Side-chain swaps in a minibinder against a Neiella PTS EIIB protein

The target is a PTS EIIB type-1 domain-containing protein from Neiella.

Target sequence: MNEQDINAMISQLGGKSNINSVMACATNRLRFTLEQDEELDVQALTKLPCVNAVMQPQTKVVHLLLNEDASPWAAKLIAQLDN

Starting binder: DDEDFRKILRRVYKYLRELSGTPPTPETAEEVAEILQRAFEVLESLMEEISDEEGQKELDELYDIILDYFFKLHEYFPSDTFKAFFKR

Folding the sequences together gives this model.
């Protein structure tokens, strides 16, 4: 996990203002709630090296399935969003 | 209510364990996929309502169990229902 990938993930989710919450899930999954679906760039997200899949089970809810532990990702993301 | 919520979760856990012991047929696979997809939608609605950390952890654990079953189902019976759910 590096700063460049954190910044890319935030941008491809529509920026800090588009991300309402982030949660690390039990395995390697990040759950986000968004303001607007239109800002979501799914194809760019799937090209991130850490992302295996993108799920959208509901409007304004996105899950990223990672190939690594989601807890460090969630901690960094929460710190940047609280900024 | 938090107690009613836990009763619902326990019923879904029991249901999923019974399903994991029985492989689906082509005739039932699409029906099961629709049920699982609706379970995901219900879980997201409940996640939005629940504010306590313990309840959210239980929902997340159930979410992962359903995902594991959904992936196994997709491996045997790829369908448009499964594809609409995942984007790669």
């Amino acid at each position: 996990m590096n700063e460049q990938d954190i910044n890319a993930m935030i941008s491809q989710l529509g920026g800090k203002s588009n991300i309402n919450s982030v949660m690390a899930c039990a395995t390697n999954r990040l759950r986000f709630t968004l303001e607007q679906d239109e800002e979501l760039d799914v194809q760019a997200l799937t090209k991130l090296p850490c992302v295996n899949a993108v799920m959208q089970p509901q409007t304004k809810v996105v899950h990223l399935l990672l190939n690594e532990d989601a807890s460090p990702w969630a901690a960094k993301l929460i710190a940047q969003l609280d900024n | 209510d938090d107690e009613d919520f836990r009763k619902i979760l326990r019923r879904v856990y029991k249901y999923l364990r019974e399903l994991s012991g029985t492989p689906p047929t082509p005739e039932t696979a699409e029906e099961v996929a629709e049920i699982l997809q609706r379970a995901f939608e219900v879980l997201e609605s409940l996640m939005e309502e629940i504010s306590d950390e313990e309840g959210q952890k239980e929902l997340d654990e159930l979410y992962d169990i359903i995902l594991d079953y959904f992936f196994k189902l997709h491996e045997y019976f790829p369908s448009d229902t499964f594809k609409a759910f995942f984007k790669r």

Every structure and outcome here is a computed prediction, with no experiment behind it.

What happens when the binder's third helix takes the swap D64N?

Result: The candidate underperforms the starting design in silico. D64 forms a salt bridge with target R29, and with neutral asparagine the binder cannot be placed reliably. Since the two side chains are similar in shape, the lost charge may be responsible.

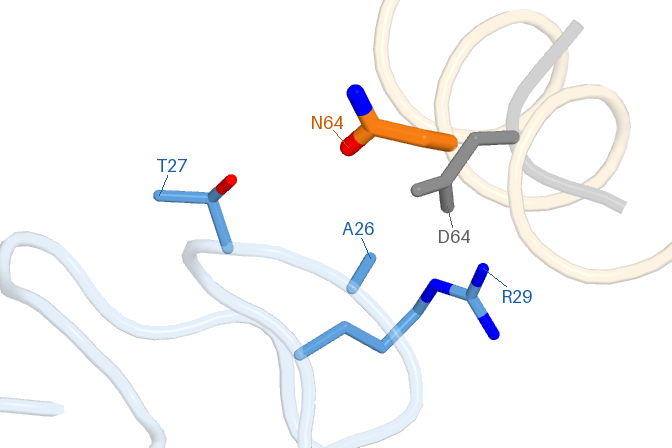
D64N beside target A26, T27 and R29, with the old side chain gray, the new one orange and target residues blue. Dashes in these pictures mark polar contacts in a single prediction; the text follows the consensus of the predictions, so the two can differ.

How does D60A/F77V/K87V fare?

Result: It underperforms, leaving no dependable complex. Binder F77 has no stable contact and K87 only grazes the target, but D60 rests against target C25, hydrogen-bonds to the A26 backbone and pairs with R29. Losing that carboxylate is a likely cause, though the swaps are not separated.

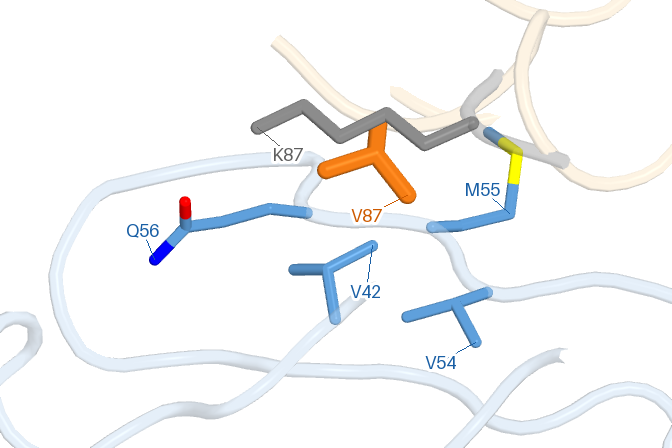
K87V near target V42, V54, M55 and Q56.

What about E41S/E44R/S45E, in the second helix?

Result: The incumbent, the best design so far, outperforms it. Binder E44 forms a salt bridge with target R31 and a hydrogen bond with H63, while E41 and S45 are peripheral. The candidate's placement is uncertain, perhaps because arginine would face another positive charge.

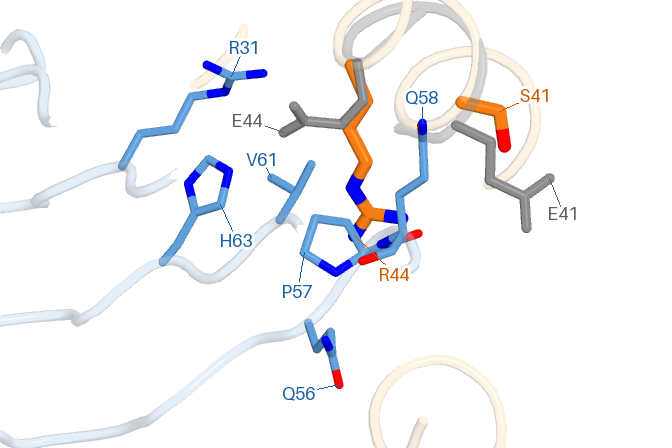
E44R and E41S overlaid on the earlier pose, near target R31, P57, Q58 and H63.

Does E41A make a difference?

Result: The two designs are about level, and the incumbent stays. E41 only brushes target P57 and Q58, and alanine still brushes Q58, so the glutamate seems dispensable here.

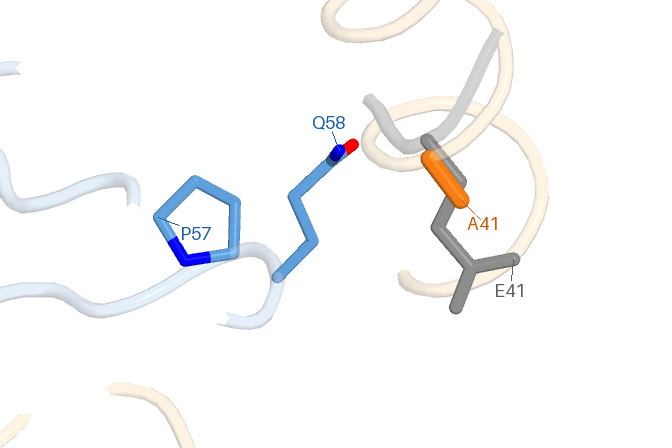
E41A beside target P57 and Q58.

What does K87N do in the binder's tail?

Result: This candidate underperforms and has no trustworthy pose. K87 only skims target T46 and A53, so its contacts do not explain the loss.

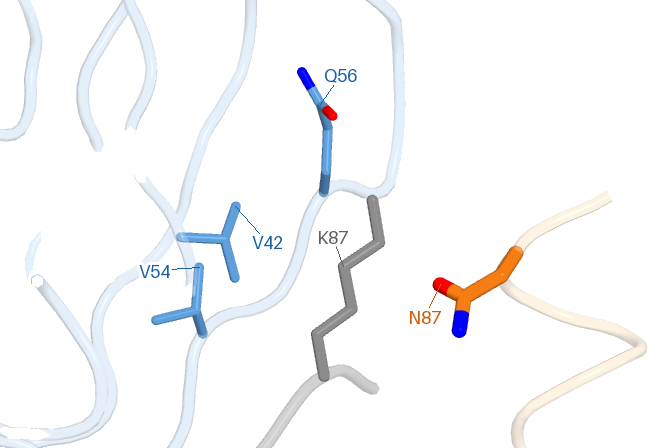
K87N overlaid on the earlier pose, near target V42, V54 and Q56.

How does E44F/E48K/Y63L compare?

Result: It underperforms, with no clear docking position. Binder E48 has no stable contact, but E44 pairs with target R31, and both E44 and Y63 hydrogen-bond to target H63. Phenylalanine and leucine cannot supply these polar links, which may explain the outcome.

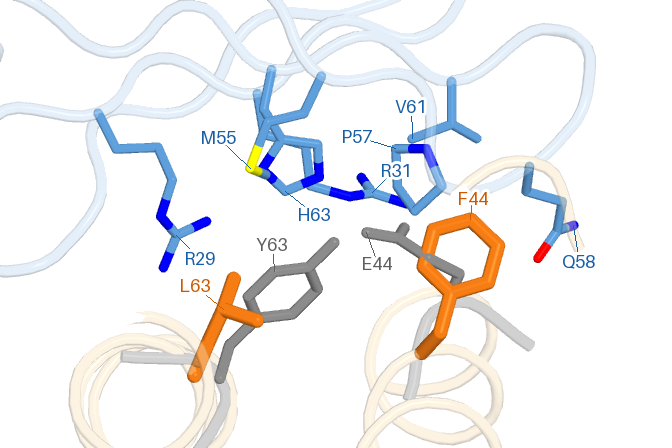
E44F and Y63L overlaid on the earlier pose, near target R29, R31, M55 and H63.

What comes of E44D/Y63F/K83I?

Result: The candidate outperforms the starting design in silico and becomes the incumbent. The shorter D44 keeps the links to target R31, P57 and H63 and adds a hydrogen bond to Q58. Binder F63 still lies against target R29 and H63, giving up the hydroxyl's hydrogen bond and the M55 contact. In the tail, I83 makes a backbone hydrogen bond with target Q56. No single swap can claim the gain, which comes even though binder D64 loses its salt bridge.

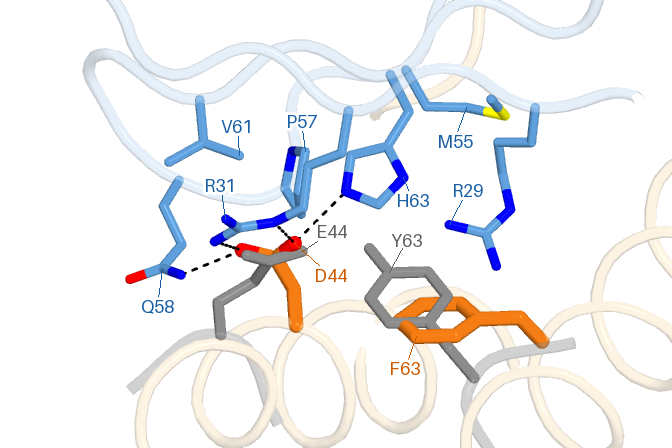
E44D and Y63F among target R29, R31, P57, Q58 and H63.

With those swaps carried forward, what does F40Y do?

Result: It underperforms. Either ring, on the second helix, sits against target M55, P57 and H63, and tyrosine adds a hydrogen bond to H63. However, binder M47 leaves target M23 and R31, and binder D60 moves its hydrogen bond from target A26 to T27. The added bond may cost more elsewhere than it returns.

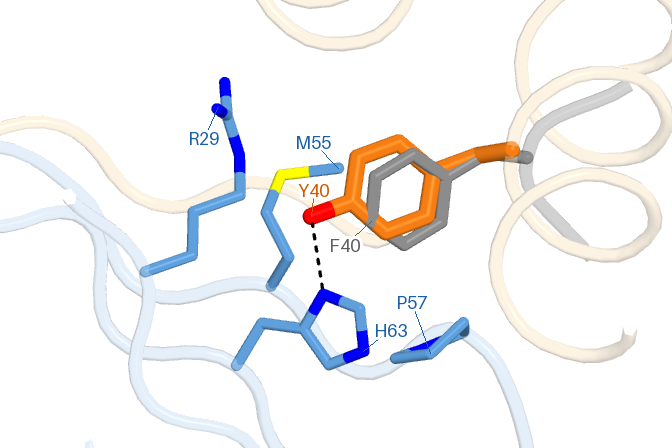
F40Y beside target R29, M55, P57 and H63.

Where does F40L/D60E/A84F land?

Result: It roughly matches the incumbent and is not kept. L40 hardly reaches target M55 and P57, and the longer E60 touches target A26 but loses the hydrogen bond and salt bridge. Binder F84 and F63 both gain packing against target M55, which may compensate.

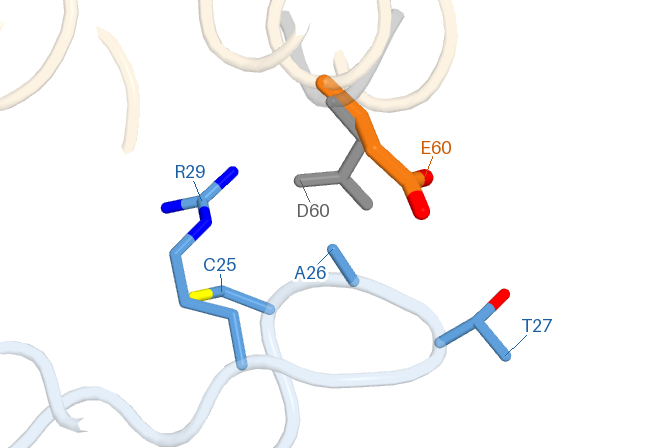
D60E beside target C25, A26, T27 and R29.

What is the effect of I83F, in the tail?

Result: It outperforms the incumbent by a wide margin and replaces it. Yet F83 has no stable target contact, and the backbone bond to target Q56 is gone. Instead, binder F85 leaves target V42 and V54 to settle against M55, Q56 and P57. The benefit is probably indirect, arising from a rearranged tail that puts an aromatic ring on methionine and proline.

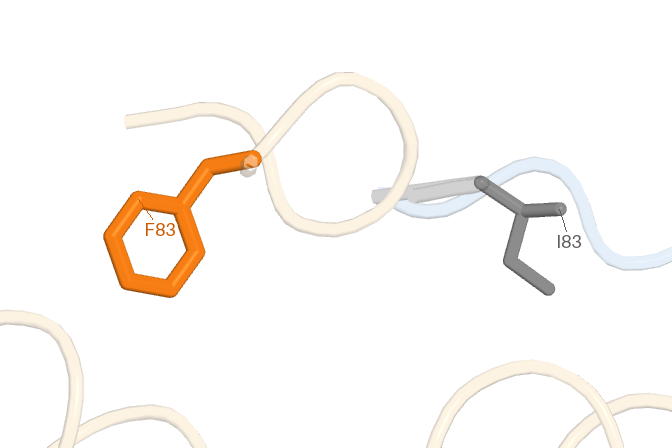
I83F with the old binder overlaid on the new pose and no target residue near enough to draw.

With F83 in place, how does F86A fare?

Result: The candidate underperforms badly. Binder F86 covers target A53 and M55, whereas alanine reaches only A53. The binder shifts and its M47 loses target R31, suggesting that this tail ring helps position the helices too.

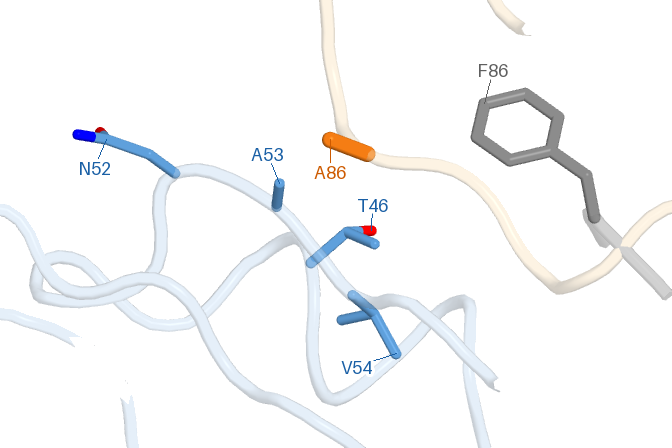
F86A near target T46, N52, A53 and V54, with the old binder overlaid on the new pose.

And its neighbour, F85H?

Result: The incumbent far outperforms it. Histidine abandons target M55, Q56 and P57 for V42 and a backbone bond with V54, much like the tail's earlier arrangement. Binder F86 also loses target M55. A more polar ring probably suits this largely hydrophobic patch less well.

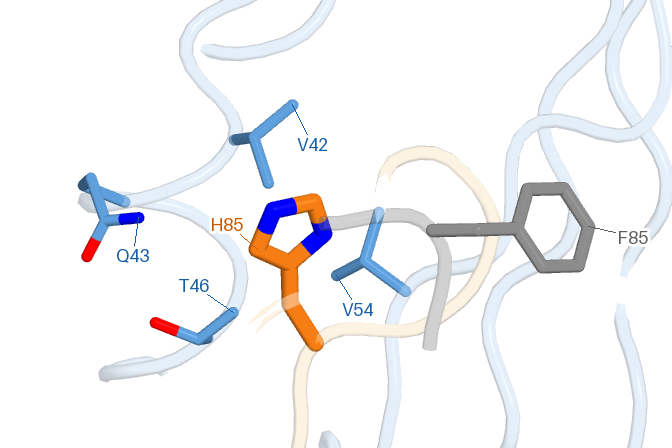
F85H near target V42, Q43, T46 and V54, with the old binder overlaid on the new pose.

What follows from D60L?

Result: It underperforms severely, and no reliable complex emerges. Leucine can neither pair with target R29 nor accept a hydrogen bond from the A26 backbone. Taken with the alanine and glutamate candidates, this suggests a preference for an acid here.

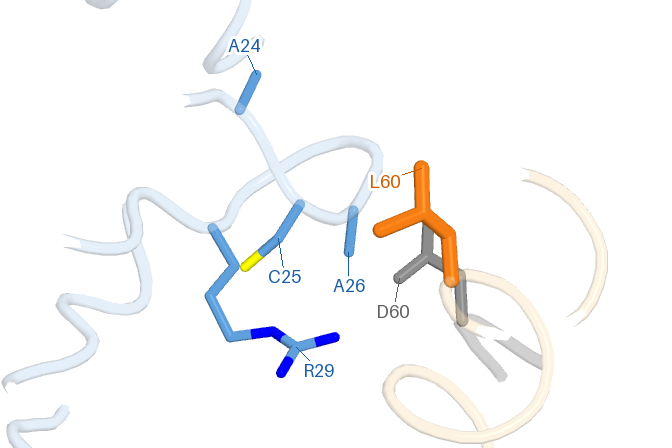
D60L beside target A24, C25, A26 and R29.

How does E41Y/F63Y/F71L perform?

Result: It underperforms by a large margin. Binder Y41 contacts target Q58 instead of P57, Y63 keeps the old ring's partners, and the smaller L71 loses target L65. The pose shifts and binder F85 leaves target M55, but the blame cannot be assigned to one swap.

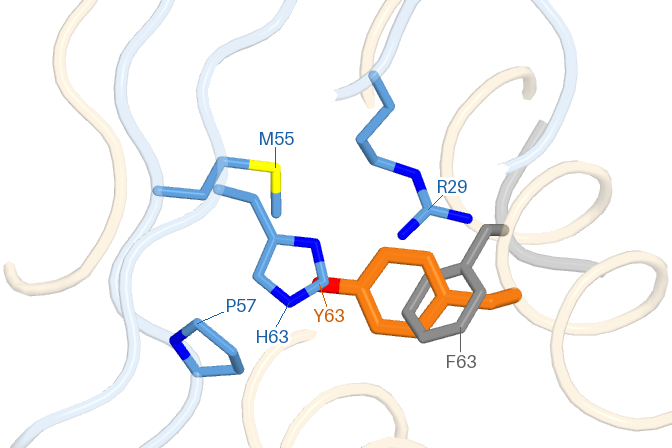
F63Y beside target R29, M55, P57 and H63.

What about E41M/D44S/F86W?

Result: This candidate greatly underperforms and cannot be placed with confidence. Serine cannot reproduce the salt bridge from D44 to target R31, tryptophan may be too bulky for target A53 and M55, and methionine replaces a residue lying against target P57. Any of these could contribute.

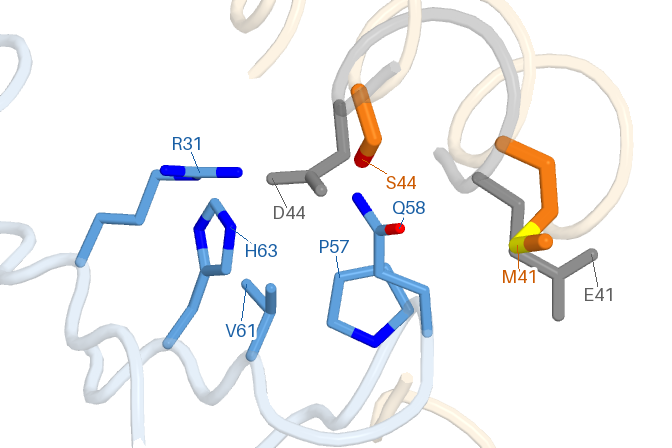
D44S and E41M overlaid on the earlier pose, near target R31, P57, Q58 and H63.

What does F63Y do alone?

Result: The incumbent outperforms it by a long way. Both rings contact target R29 and H63, but the binder shifts, its F85 losing target Q56 and P57 and its F86 losing target M55. One hydroxyl seems enough to unsettle the tail, though the local contacts do not show how.

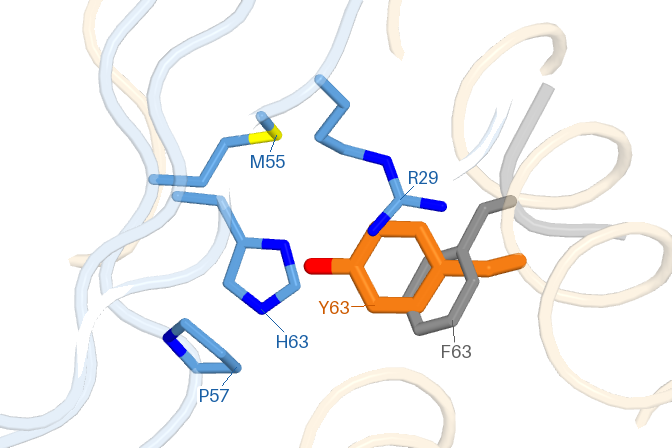
F63Y with target R29, M55, P57 and H63.

Where does D2N/M47L/F86M stand?

Result: It underperforms heavily, in a shifted pose. Binder position 2 makes no stable contact either way. L47 keeps target R31 but loses M23, and M86 merely grazes target N52 and A53. Losing the ring is a plausible cause, given F86A, though M47L may share in it.

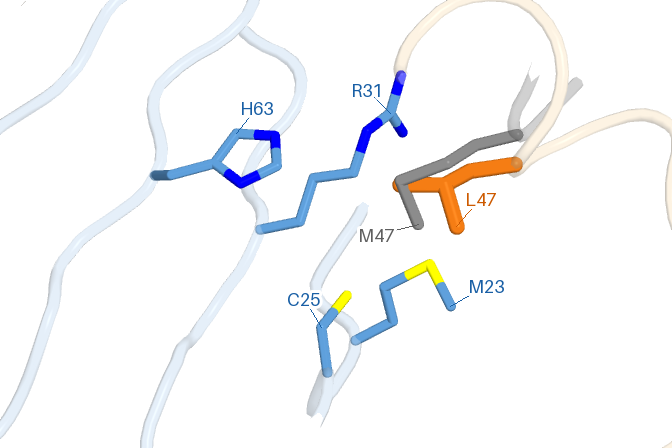
M47L beside target M23, C25, R31 and H63.

What happens with D64M?

Result: The candidate underperforms sharply. In the incumbent, D64 only brushes target A26, and methionine finds no lasting partner. Farther away, binder E41 and F85 lose target P57, and F85 also loses Q56. Local contacts explain little, but as with D64N, negative charge near target R29 may matter.

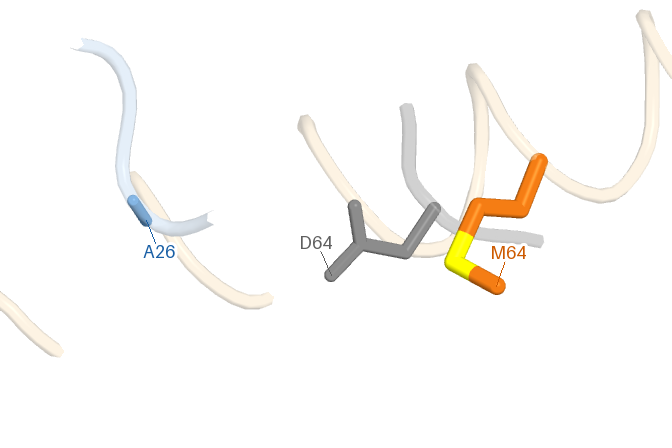
D64M beside target A26.

How does K87R compare?

Result: It outperforms the incumbent in silico and is kept. Arginine preserves the contact with target V42 and the backbone hydrogen bond with V54, and adds packing against V54. Its longer, flat-ended side chain probably covers more of this surface while keeping the positive charge.

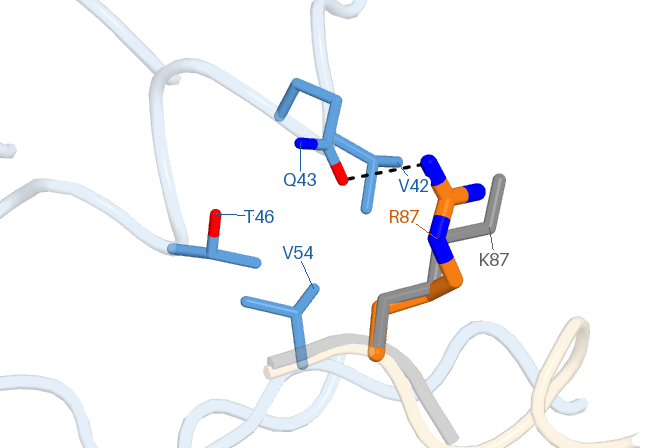
K87R beside target V42, Q43, T46 and V54.

The best design overall carries E44D/Y63F/K83F/K87R. It far outperforms the start in silico, and its interface is predicted with confidence.

Final binder: DDEDFRKILRRVYKYLRELSGTPPTPETAEEVAEILQRAFEVLDSLMEEISDEEGQKELDELFDIILDYFFKLHEYFPSDTFFAFFRR

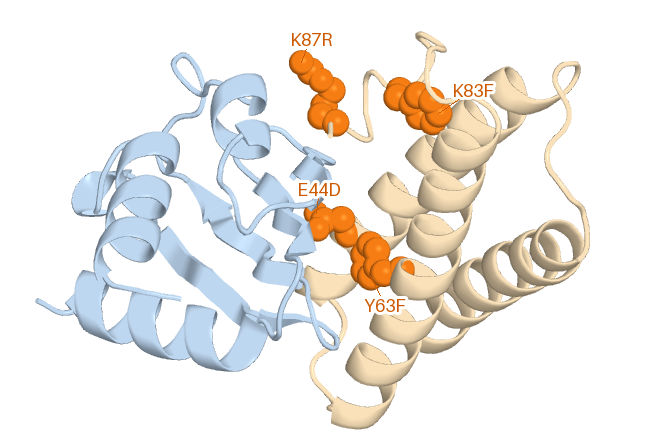
The final complex, with the target pale blue, the binder pale orange and side chains changed from the start as orange spheres.

What, then, does this target want? The predictions favor acids facing its arginines: binder D44 and E48 at target R31, and binder D60 at target R29 and the A26 backbone. They also favor keeping binder D64, despite its slight contact. Alongside these, binder F40, M47, F63, L67 and F71 supply hydrophobic packing across target M23, M55, P57, H63 and L65.

In the tail, the models prefer phenylalanine at 85 and 86 around target M55, phenylalanine at 83, apparently to arrange them, and arginine at 87 against target V42 and V54. They disfavor removing the acids at binder positions 60 and 64, and probably 44, adding a hydroxyl to the ring at 40 or 63, making 85 more polar, or shrinking 86.